A small helical binder against a bacterial HEPN domain protein, followed round by round

The target is a HEPN domain-containing protein from bacteria, and the chain used here may be only one domain of it. HEPN domains are compact bundles of helices, many of which are found in bacterial toxin-antitoxin systems.

Target sequence: MNEIYKISEAKFFVARMEESVHDREAFRYYLSAFLAAARSVTKYAQEESSSKGRQQWYLQSIVGNDVLRHGTHAGGVRHRFADWPESEDPIGSKQRHSKSLIGLSQRYIEELEKFVQRGMKEGILSG

The binder is a minibinder of 82 residues, small enough that a few side chains carry most of its contact with the target.

Starting binder sequence: MSRLARDLRAQGISLDSLDPSEQNFASQLYEVLLRRDGKGRSPAEMVGIAIVFMRDLGLDLPVTEEQERAVNEAEARYRASQ

Predicted starting complex, target first:
């Protein structure tokens, strides 16, 4: 498994989201791709840690980090990112919503990086 | 019988909808939550918290409408304490 590769993929899609803040359709496509890549990081980490008898390490890491826990919840996270209450906002609020989603995505990447680095340092994740 | 299975059974909730791998994952999750958040909370409250975290991690455990209200109350108290 290559957790680092998927983090790089997620970073690529966040950059595309940033470039697409004024193109709702493109932004949504890149957000969807970002979430798929980001969730793959924790999916591969869960599989790798479980295969080494270290599933408790994985669970402790995720339970203790609200960003990672909410990011791992695939269906709910996608709806929260995509369905943040833009229906009640003026047009300017849609741009602020896109910037908020980018910020959340960047925070998710940061926490994924820390998580993977810690797993590598502890000899659990191959990276 | 795992501690999660016993505490769920006391609330009338079965793990039978989950396959053995899912039950093991849920059981390990419950042990992590008990160590982290169990002090000062009843098993009934901890079960509710566990169901919320299971859903967050992609495991859906069906419960009755009455049980859902108890889960929602546990979640609200948990969030207020954070």
């Amino acid at each position: 498994m290559n957790e680092i590769y998927k983090i790089s993929e997620a970073k690529f899609f966040v950059a595309r989201m940033e470039e697409s803040v004024h193109d709702r359709e493109a932004f949504r496509y890149y957000l969807s791709a970002f979430l798929a890549a980001a969730r793959s990081v924790t999916k591969y980490a869960q599989e790798e840690s479980s295969s080494k008898g270290r599933q408790q390490w994985y669970l402790q890491s995720i339970v203790g980090n609200d960003v990672l826990r909410h990011g791992t919840h695939a269906g709910g996270v996608r709806h929260r990112f995509a369905d943040w209450p833009e229906s009640e906002d003026p047009i300017g609020s849609k741009q602020r919503h896109s910037k908020s989603l980018i910020g959340l995505s960047q925070r998710y990447i940061e926490e994924l990086e820390k998580f993977v680095q810690r797993g590598m340092k502890e000899g659990i994740l191959s990276g | 019988m795992s501690r999660l299975a016993r505490d769920l059974r006391a609330q009338g909730i079965s793990l039978d909808s989950l396959d053995p791998s899912e039950q093991n994952f849920a059981s390990q999750l419950y042990e992590v939550l008990l160590r982290r958040d169990g002090k000062g909370r009843s098993p009934a409250e901890m079960v509710g918290i566990a169901i919320v975290f299971m859903r967050d991690l992609g495991l859906d455990l069906p419960v009755t409408e009455e049980q859902e209200r108890a889960v929602n109350e546990a979640e609200a108290r948990y969030r207020a304490s954070q």

The site lies mostly on helices of the target. Its middle is greasy, with L59, I62 and V63 close together. Around them sit polar residues, Q46, Q55, Q56, Y58 and Q60, and toward one end the surface becomes charged, with D66, R69 and H70, followed by H73 in a loop. A binder therefore has to cover a small greasy patch and also satisfy the polar and charged groups around it.

The starting binder does this with three helices. On its helix 2, F25 and L29 rest on the target's L59, V32 lies against Q60 and V63, and Q28 and R35 both hydrogen-bond to Q56. On its helix 3, F53 covers V63 and R69, D56 forms a salt bridge with R69, and L57 sits against T72. On its helix 4, R79 lies near the target's R80, two positive charges side by side.

Every structure and every effect on binding described here was computed, by a structure prediction model that scores its own modelled interfaces, and nothing was measured. In each round, one or more mutations are made to the incumbent, the best design so far. It is worth pausing at each mutation to guess what follows.

The first round tests L57->N, on helix 3 of the binder. The mutant is expected to be a much weaker binder, so the starting design remains the incumbent. L57 rests on the target's T72; with asparagine there, the model no longer settles on a confident placement of the binder. Asparagine is smaller and polar, so it probably gives up the greasy contact, but losing one modest contact does not obviously explain so large a drop.

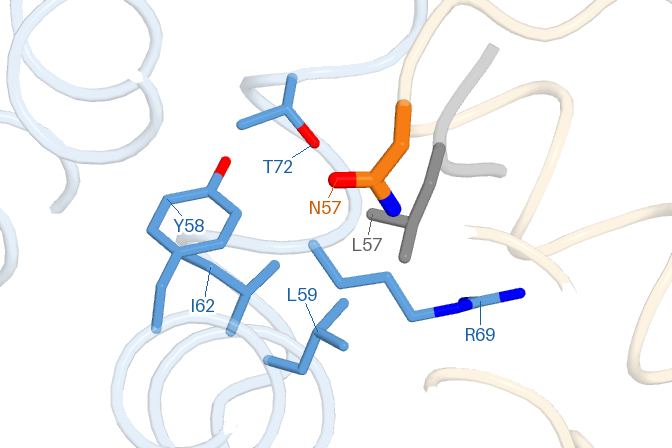
L57->N in close-up, with the old side chain in gray, the new one in orange and the target's Y58, L59, I62, R69 and T72 in blue. The close-ups each come from a single predicted structure, whose polar contacts are dashed; the text goes by what most predictions agree on, which may be fewer bonds.

The next mutation is R36->Q, near the end of the binder's helix 2. It is expected to make a weaker binder, and the incumbent stays. R36 only grazes the target's V63 and G64, and Q36 grazes the same two residues, so the listed contacts do not account for the loss. What does change is that glutamine is shorter and has no positive charge, and one of these may matter.

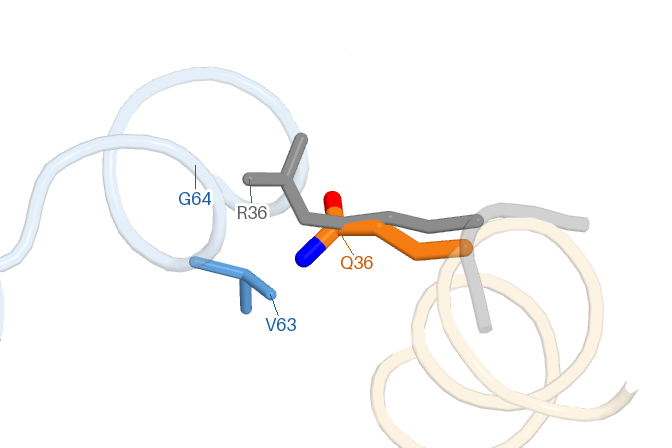
R36->Q in close-up, with the target's V63 and G64.

The same position is then changed to a greasy residue, R36->L. This design is expected to be a far weaker binder, and it is set aside. The light touch on V63 and G64 is replaced by no dependable pose at all. Leucine also lacks the charge and the reach of arginine, which fits the previous round, though the modelled contacts do not show why the fall is steeper here.

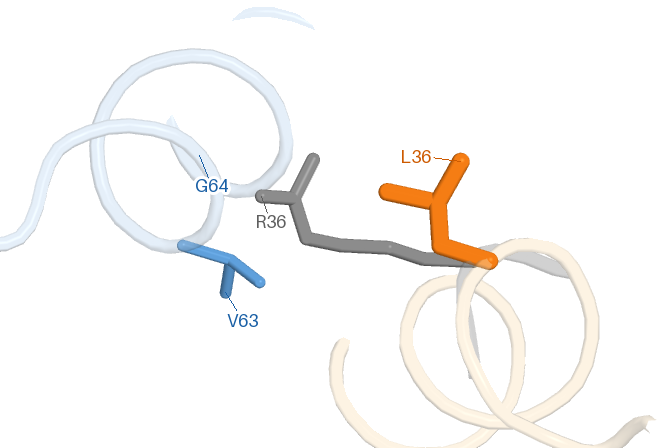
R36->L in close-up, laid onto the earlier design's pose, with the target's V63 and G64.

Now the mutation is F25->M, toward the start of helix 2. The mutant is expected to be a stronger binder and becomes the incumbent. F25 packs against the target's L59 alone, whereas M25 keeps that contact and adds Q46 and Q55. Methionine is greasy like phenylalanine but slimmer and more flexible, which may let it follow this mixed surface more closely.

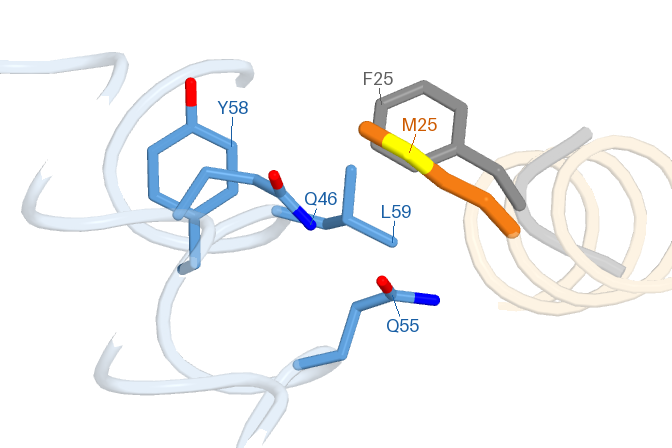
F25->M in close-up, with the target's Q46, Q55, Y58 and L59.

Position 57 comes up again, this time as L57->E. The result is expected to be a stronger binder, and it is the new incumbent, carrying both M25 and E57. In the model it replaces, L57 makes only light contact with the target's L59, I62, T72 and H73. E57 instead hydrogen-bonds to Y58 and packs against it, and nearby R36 now lies on G64. The likely reason is that a glutamate can hydrogen-bond with a tyrosine and a leucine side chain cannot.

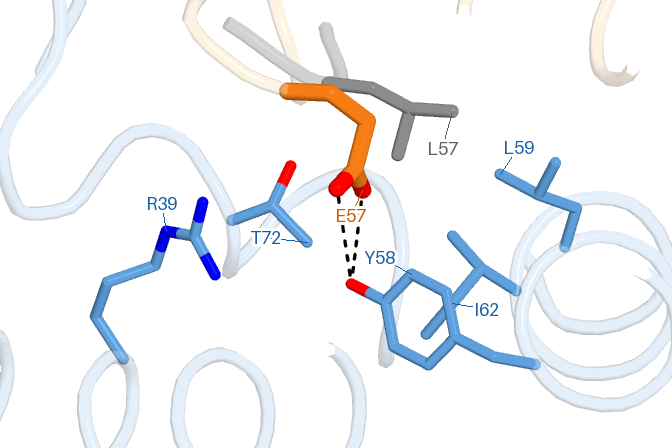
L57->E in close-up, with the target's R39, Y58, L59, I62 and T72.

Round six returns to the methionine with M25->N. The prediction is a much weaker binder, so M25 stays. N25 gains a hydrogen bond to the target's Q55, and the binder's Q28 gains one to Q56, but the packing of residue 25 on Q46 and L59 is gone, and E57 no longer packs on Y58. Asparagine is short and polar, and the new hydrogen bonds apparently do not repay the lost greasy contact.

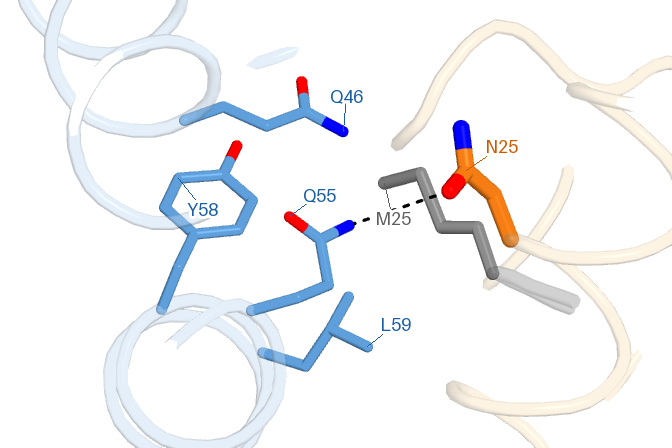
M25->N in close-up, with the target's Q46, Q55, Y58 and L59.

Three mutations arrive together in E31->Q/V52->A/E75->Y, one on each of the binder's helices 2, 3 and 4. The triple mutant is expected to bind about as well as the incumbent, which is kept. Residue 31 has no steady contact either way, and A52 loses a faint touch on the target's R69. Y75 hydrogen-bonds to R69, where E75 had no steady partner, and R79 forms a salt bridge with D66, while R36 lets go of G64. Gains and losses may cancel, but the set cannot be split into separate effects.

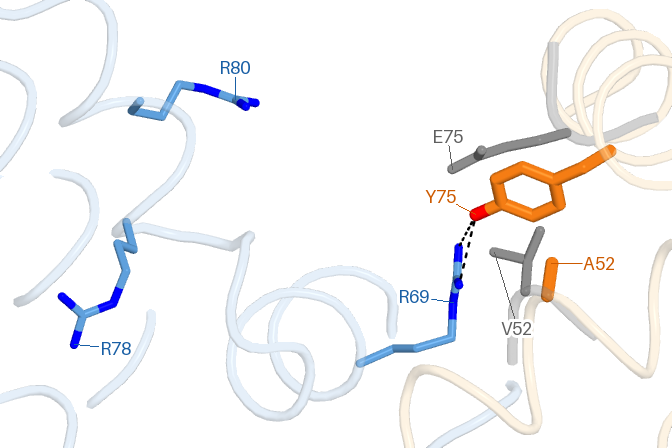
E75->Y and V52->A in close-up, with the target's R69, R78 and R80.

D37->L, at the far end of helix 2, is tested alone. No real change in binding is expected, and the incumbent stands. Neither the aspartate nor the leucine has a steady contact with the target, which suits a neutral result, although R36 next door loses its packing on G64.

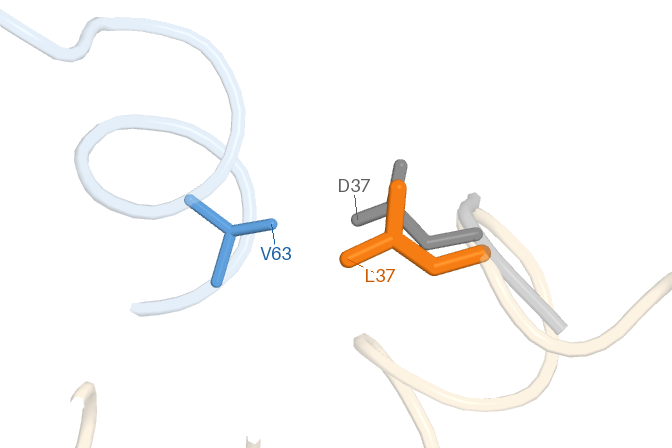
D37->L in close-up, with the target's V63.

Another mutation on helix 4 follows, E73->A. Its predicted binding is level with the incumbent's, which is not replaced. Residue 73 touches nothing on the target before or after, so removing its charge and most of its side chain probably has little to act on.

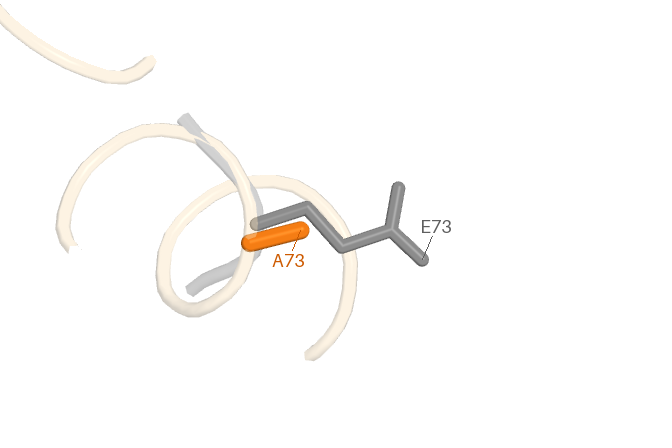
E73->A in close-up, where no target residue is near enough to be drawn.

The tenth round tries R35->Q, on helix 2. It is expected to perform much like the incumbent, which remains. By this stage R35 only brushes the target's Q56 and Q60, and Q35 has no steady contact. The packing of R36 on G64 disappears as well. A side chain held this loosely was probably contributing little.

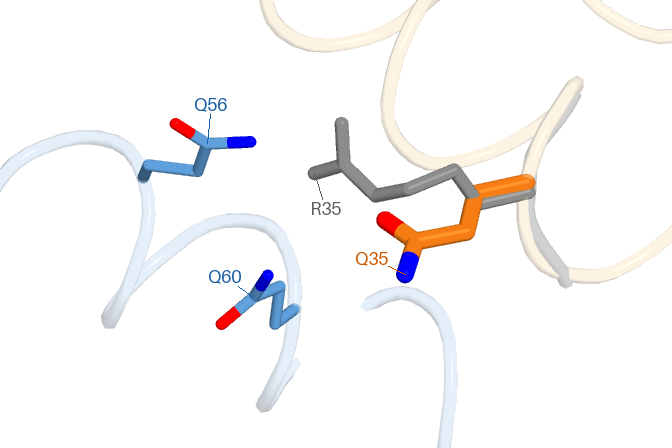
R35->Q in close-up, with the target's Q56 and Q60.

R79->T removes the positive charge that sits near the target's R80. The mutant is expected to be neither stronger nor weaker to any clear degree, and R79 is retained. T79 has no steady contact. Relieving two like charges might have been expected to help, so the clash is perhaps mild, as it can be when long side chains are free to turn away from each other.

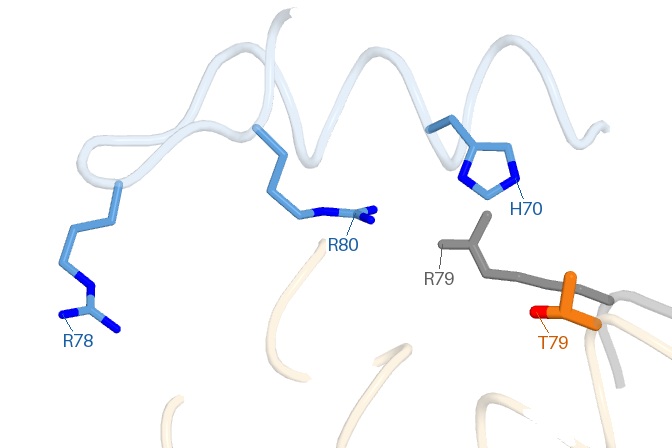
R79->T in close-up, with the target's H70, R78 and R80.

Next, E57->R reverses the charge at position 57. The outcome is expected to be a far weaker binder, and E57 stays. The glutamate's hydrogen bond and packing with the target's Y58 give way to a model with no trustworthy pose. Arginine is larger and carries the opposite charge, and either could be what this spot does not accept.

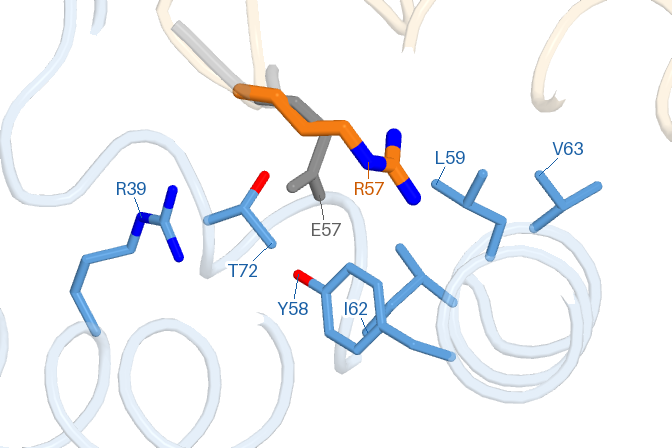
E57->R in close-up, laid onto the earlier design's pose, with the target's R39, Y58, L59, I62, V63 and T72.

Another triple follows, L29->F/D56->I/E57->Q, with one mutation on helix 2 and two on helix 3. It is expected to be a much weaker binder, leaving the incumbent in place. In the incumbent, L29 packs on the target's L59, E57 holds Y58, and D56 does the most: a salt bridge with R69, a hydrogen bond to H73 and, through its own backbone, another to T72. In the triple mutant none of this can be placed with confidence. Isoleucine cannot form a salt bridge, so D56->I is a plausible contributor, but the three are not separated.

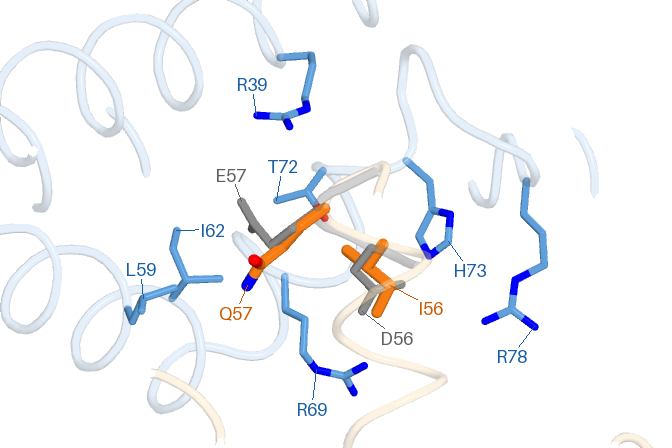
D56->I and E57->Q in close-up, laid onto the earlier design's pose, with the target's R39, L59, I62, R69, T72, H73 and R78.

The fourteenth round enlarges a greasy residue on helix 2, L33->F. The mutant is expected to be a far weaker binder and is not carried forward. L33 packs well on the target's V63, while F33 only skims it. The likeliest reading is that the bulkier aromatic ring does not fit where leucine does.

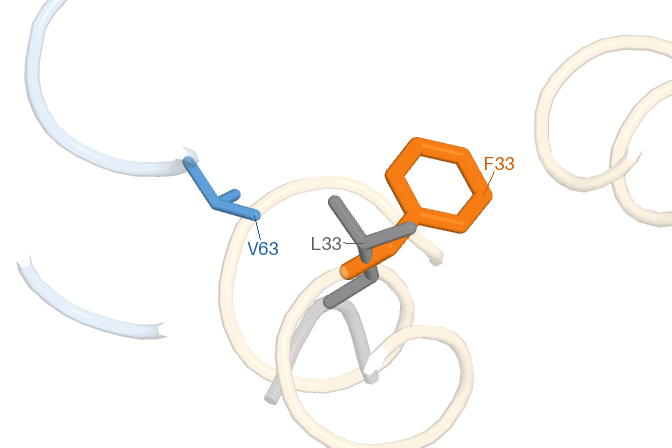
L33->F in close-up, with the target's V63.

One residue earlier, V32->H swaps a greasy side chain for a polar, aromatic one. This is expected to give a much weaker binder, so V32 stays. The valine packs on the target's L59, Q60 and V63, and with histidine the model finds no pose it can stand behind. Histidine is probably too polar, or too large, for this greasy stretch.

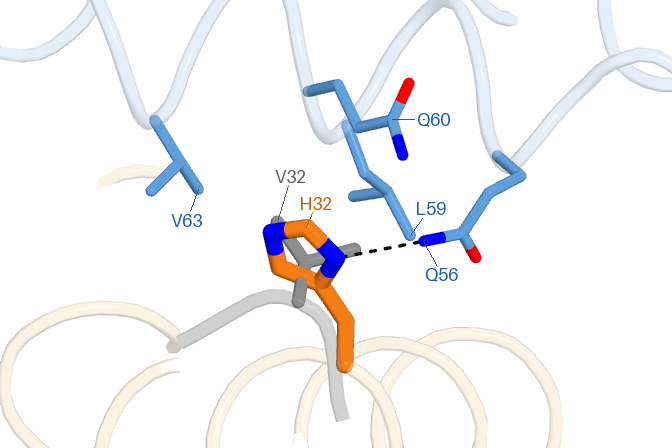
V32->H in close-up, with the target's Q56, L59, Q60 and V63.

E57->I puts a greasy residue back at position 57. The design is expected to bind far more weakly, and the incumbent keeps its glutamate. I57 loses the hydrogen bond and packing with the target's Y58 and has only faint contact with L59 and I62, while R36 comes away from G64. Isoleucine cannot hydrogen-bond through its side chain, and the light greasy contacts do not seem to make up for that.

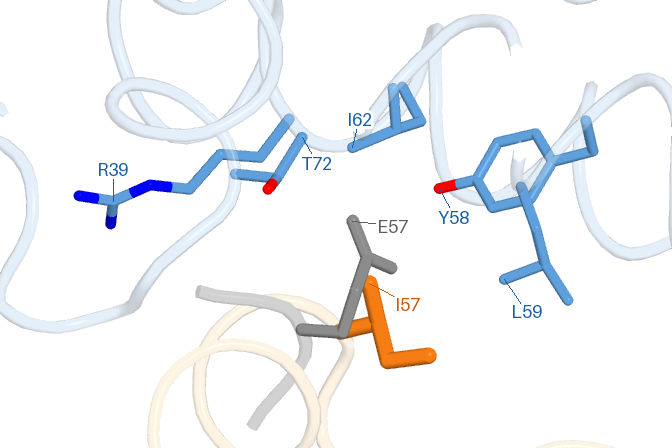
E57->I in close-up, with the target's R39, Y58, L59, I62 and T72.

The next round combines V32->I/D37->L/E75->Y. The triple mutant is expected to be a stronger binder and becomes the incumbent, now with M25, I32, L37, E57 and Y75. I32 keeps valine's contacts with the target's L59, Q60 and V63 and adds Q56. Y75 hydrogen-bonds to R69 and H70, R79 forms a salt bridge with D66, and the side chain of R36 trades its packing on G64 for a hydrogen bond to the backbone of Q60. L37 still touches nothing steadily. D37->L alone made no difference earlier, so the slightly larger isoleucine, the tyrosine or the two together are likelier sources of the gain, but no variant here isolates them.

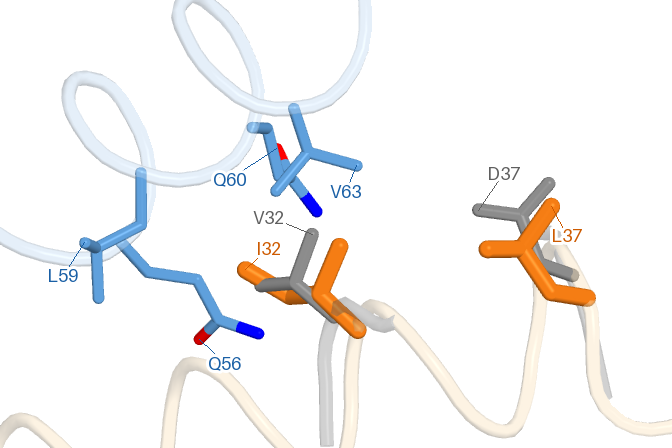
V32->I and D37->L in close-up, with the target's Q56, L59, Q60 and V63.

Three contact residues change at once in Q28->I/R36->K/E57->Q. Together they are expected to make a weaker binder, and the incumbent holds. I28 packs on the target's Q56 and L59, more firmly than Q28 did. Against that, K36 keeps its packing on V63 but loses the hydrogen bond to the backbone of Q60, Q57 leaves Y58 for L59, and M25 loses Q46. The added greasy contact seems not to offset the lost polar ones, though which mutation costs most is unknown.

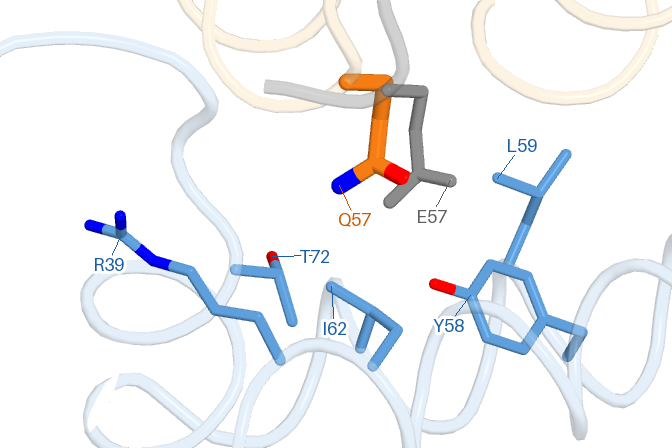
E57->Q in close-up, with the target's R39, Y58, L59, I62 and T72.

The last round is N24->D/I32->V/R35->Q, all on helix 2. The design is expected to bind about equally well, so the incumbent is not displaced. D24 brushes the target's Q55 just as N24 did. V32 gives up Q56 and L59, and M25 loses its packing on L59, but Q35 gains a hydrogen bond to Q60. That gain may balance the lost greasy contact, which would leave the value of isoleucine over valine unsettled.

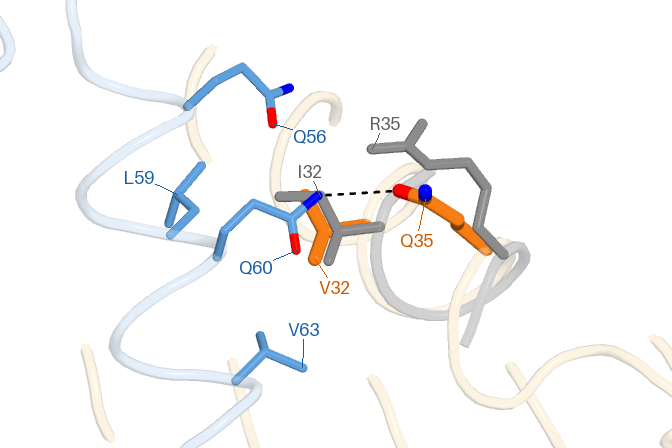
I32->V and R35->Q in close-up, with the target's Q56, L59, Q60 and V63.

The overall best is therefore the design from the V32->I/D37->L/E75->Y round. It differs from the starting binder by F25->M, V32->I, D37->L, L57->E and E75->Y, and it is expected to be a much stronger binder than the start, with a confidently modelled interface.

Final binder sequence: MSRLARDLRAQGISLDSLDPSEQNMASQLYEILLRRLGKGRSPAEMVGIAIVFMRDEGLDLPVTEEQERAVNEAYARYRASQ

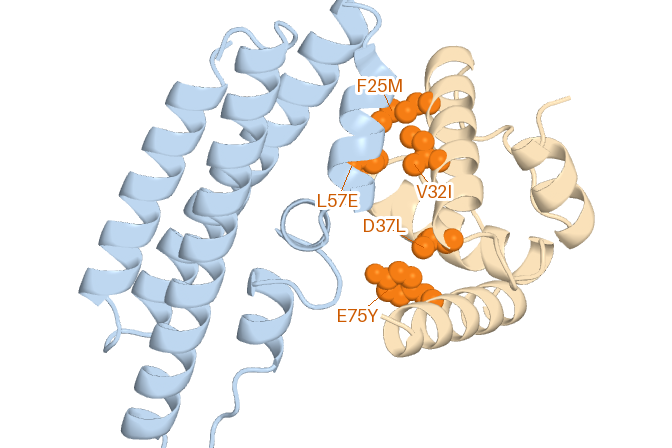
The whole final complex, with the target in pale blue, the binder in pale orange and the side chains that differ from the start as orange spheres.

What does this target want from a binder, as far as the predictions go? Over the greasy patch around L59 and V63, they favor greasy side chains of the right size on the binder's helix 2. Position 25 does best with methionine, ahead of phenylalanine and far ahead of asparagine. Position 32 wants valine or isoleucine, not histidine, and the choice between the two is open. Position 33 favors leucine over the bulkier phenylalanine.

Beside that patch, position 57 favors glutamate, which can hydrogen-bond to the target's Y58. Leucine is weaker there, and asparagine, arginine and isoleucine are much weaker; glutamine appeared only in combinations that did worse, so it remains in doubt. Position 36 favors arginine over glutamine and, by a wider margin, over leucine, while lysine was never tested alone.

At the charged end, an acidic D56 facing R69 looks worth keeping, though its only replacement came with two others. A tyrosine at position 75 can hydrogen-bond to R69 and H70, yet it appeared in one neutral set and one improved set, so its own value is unproven. R79 can pair with D66, but losing it cost nothing when tested before that pairing had formed.

Positions 37 and 73, which touch nothing steadily, and position 35, which is held loosely, tolerate the changes tried and offer little to gain. The things to avoid are polar residues facing L59 and V63, oversized rings at position 33, and the loss of a polar partner for Y58.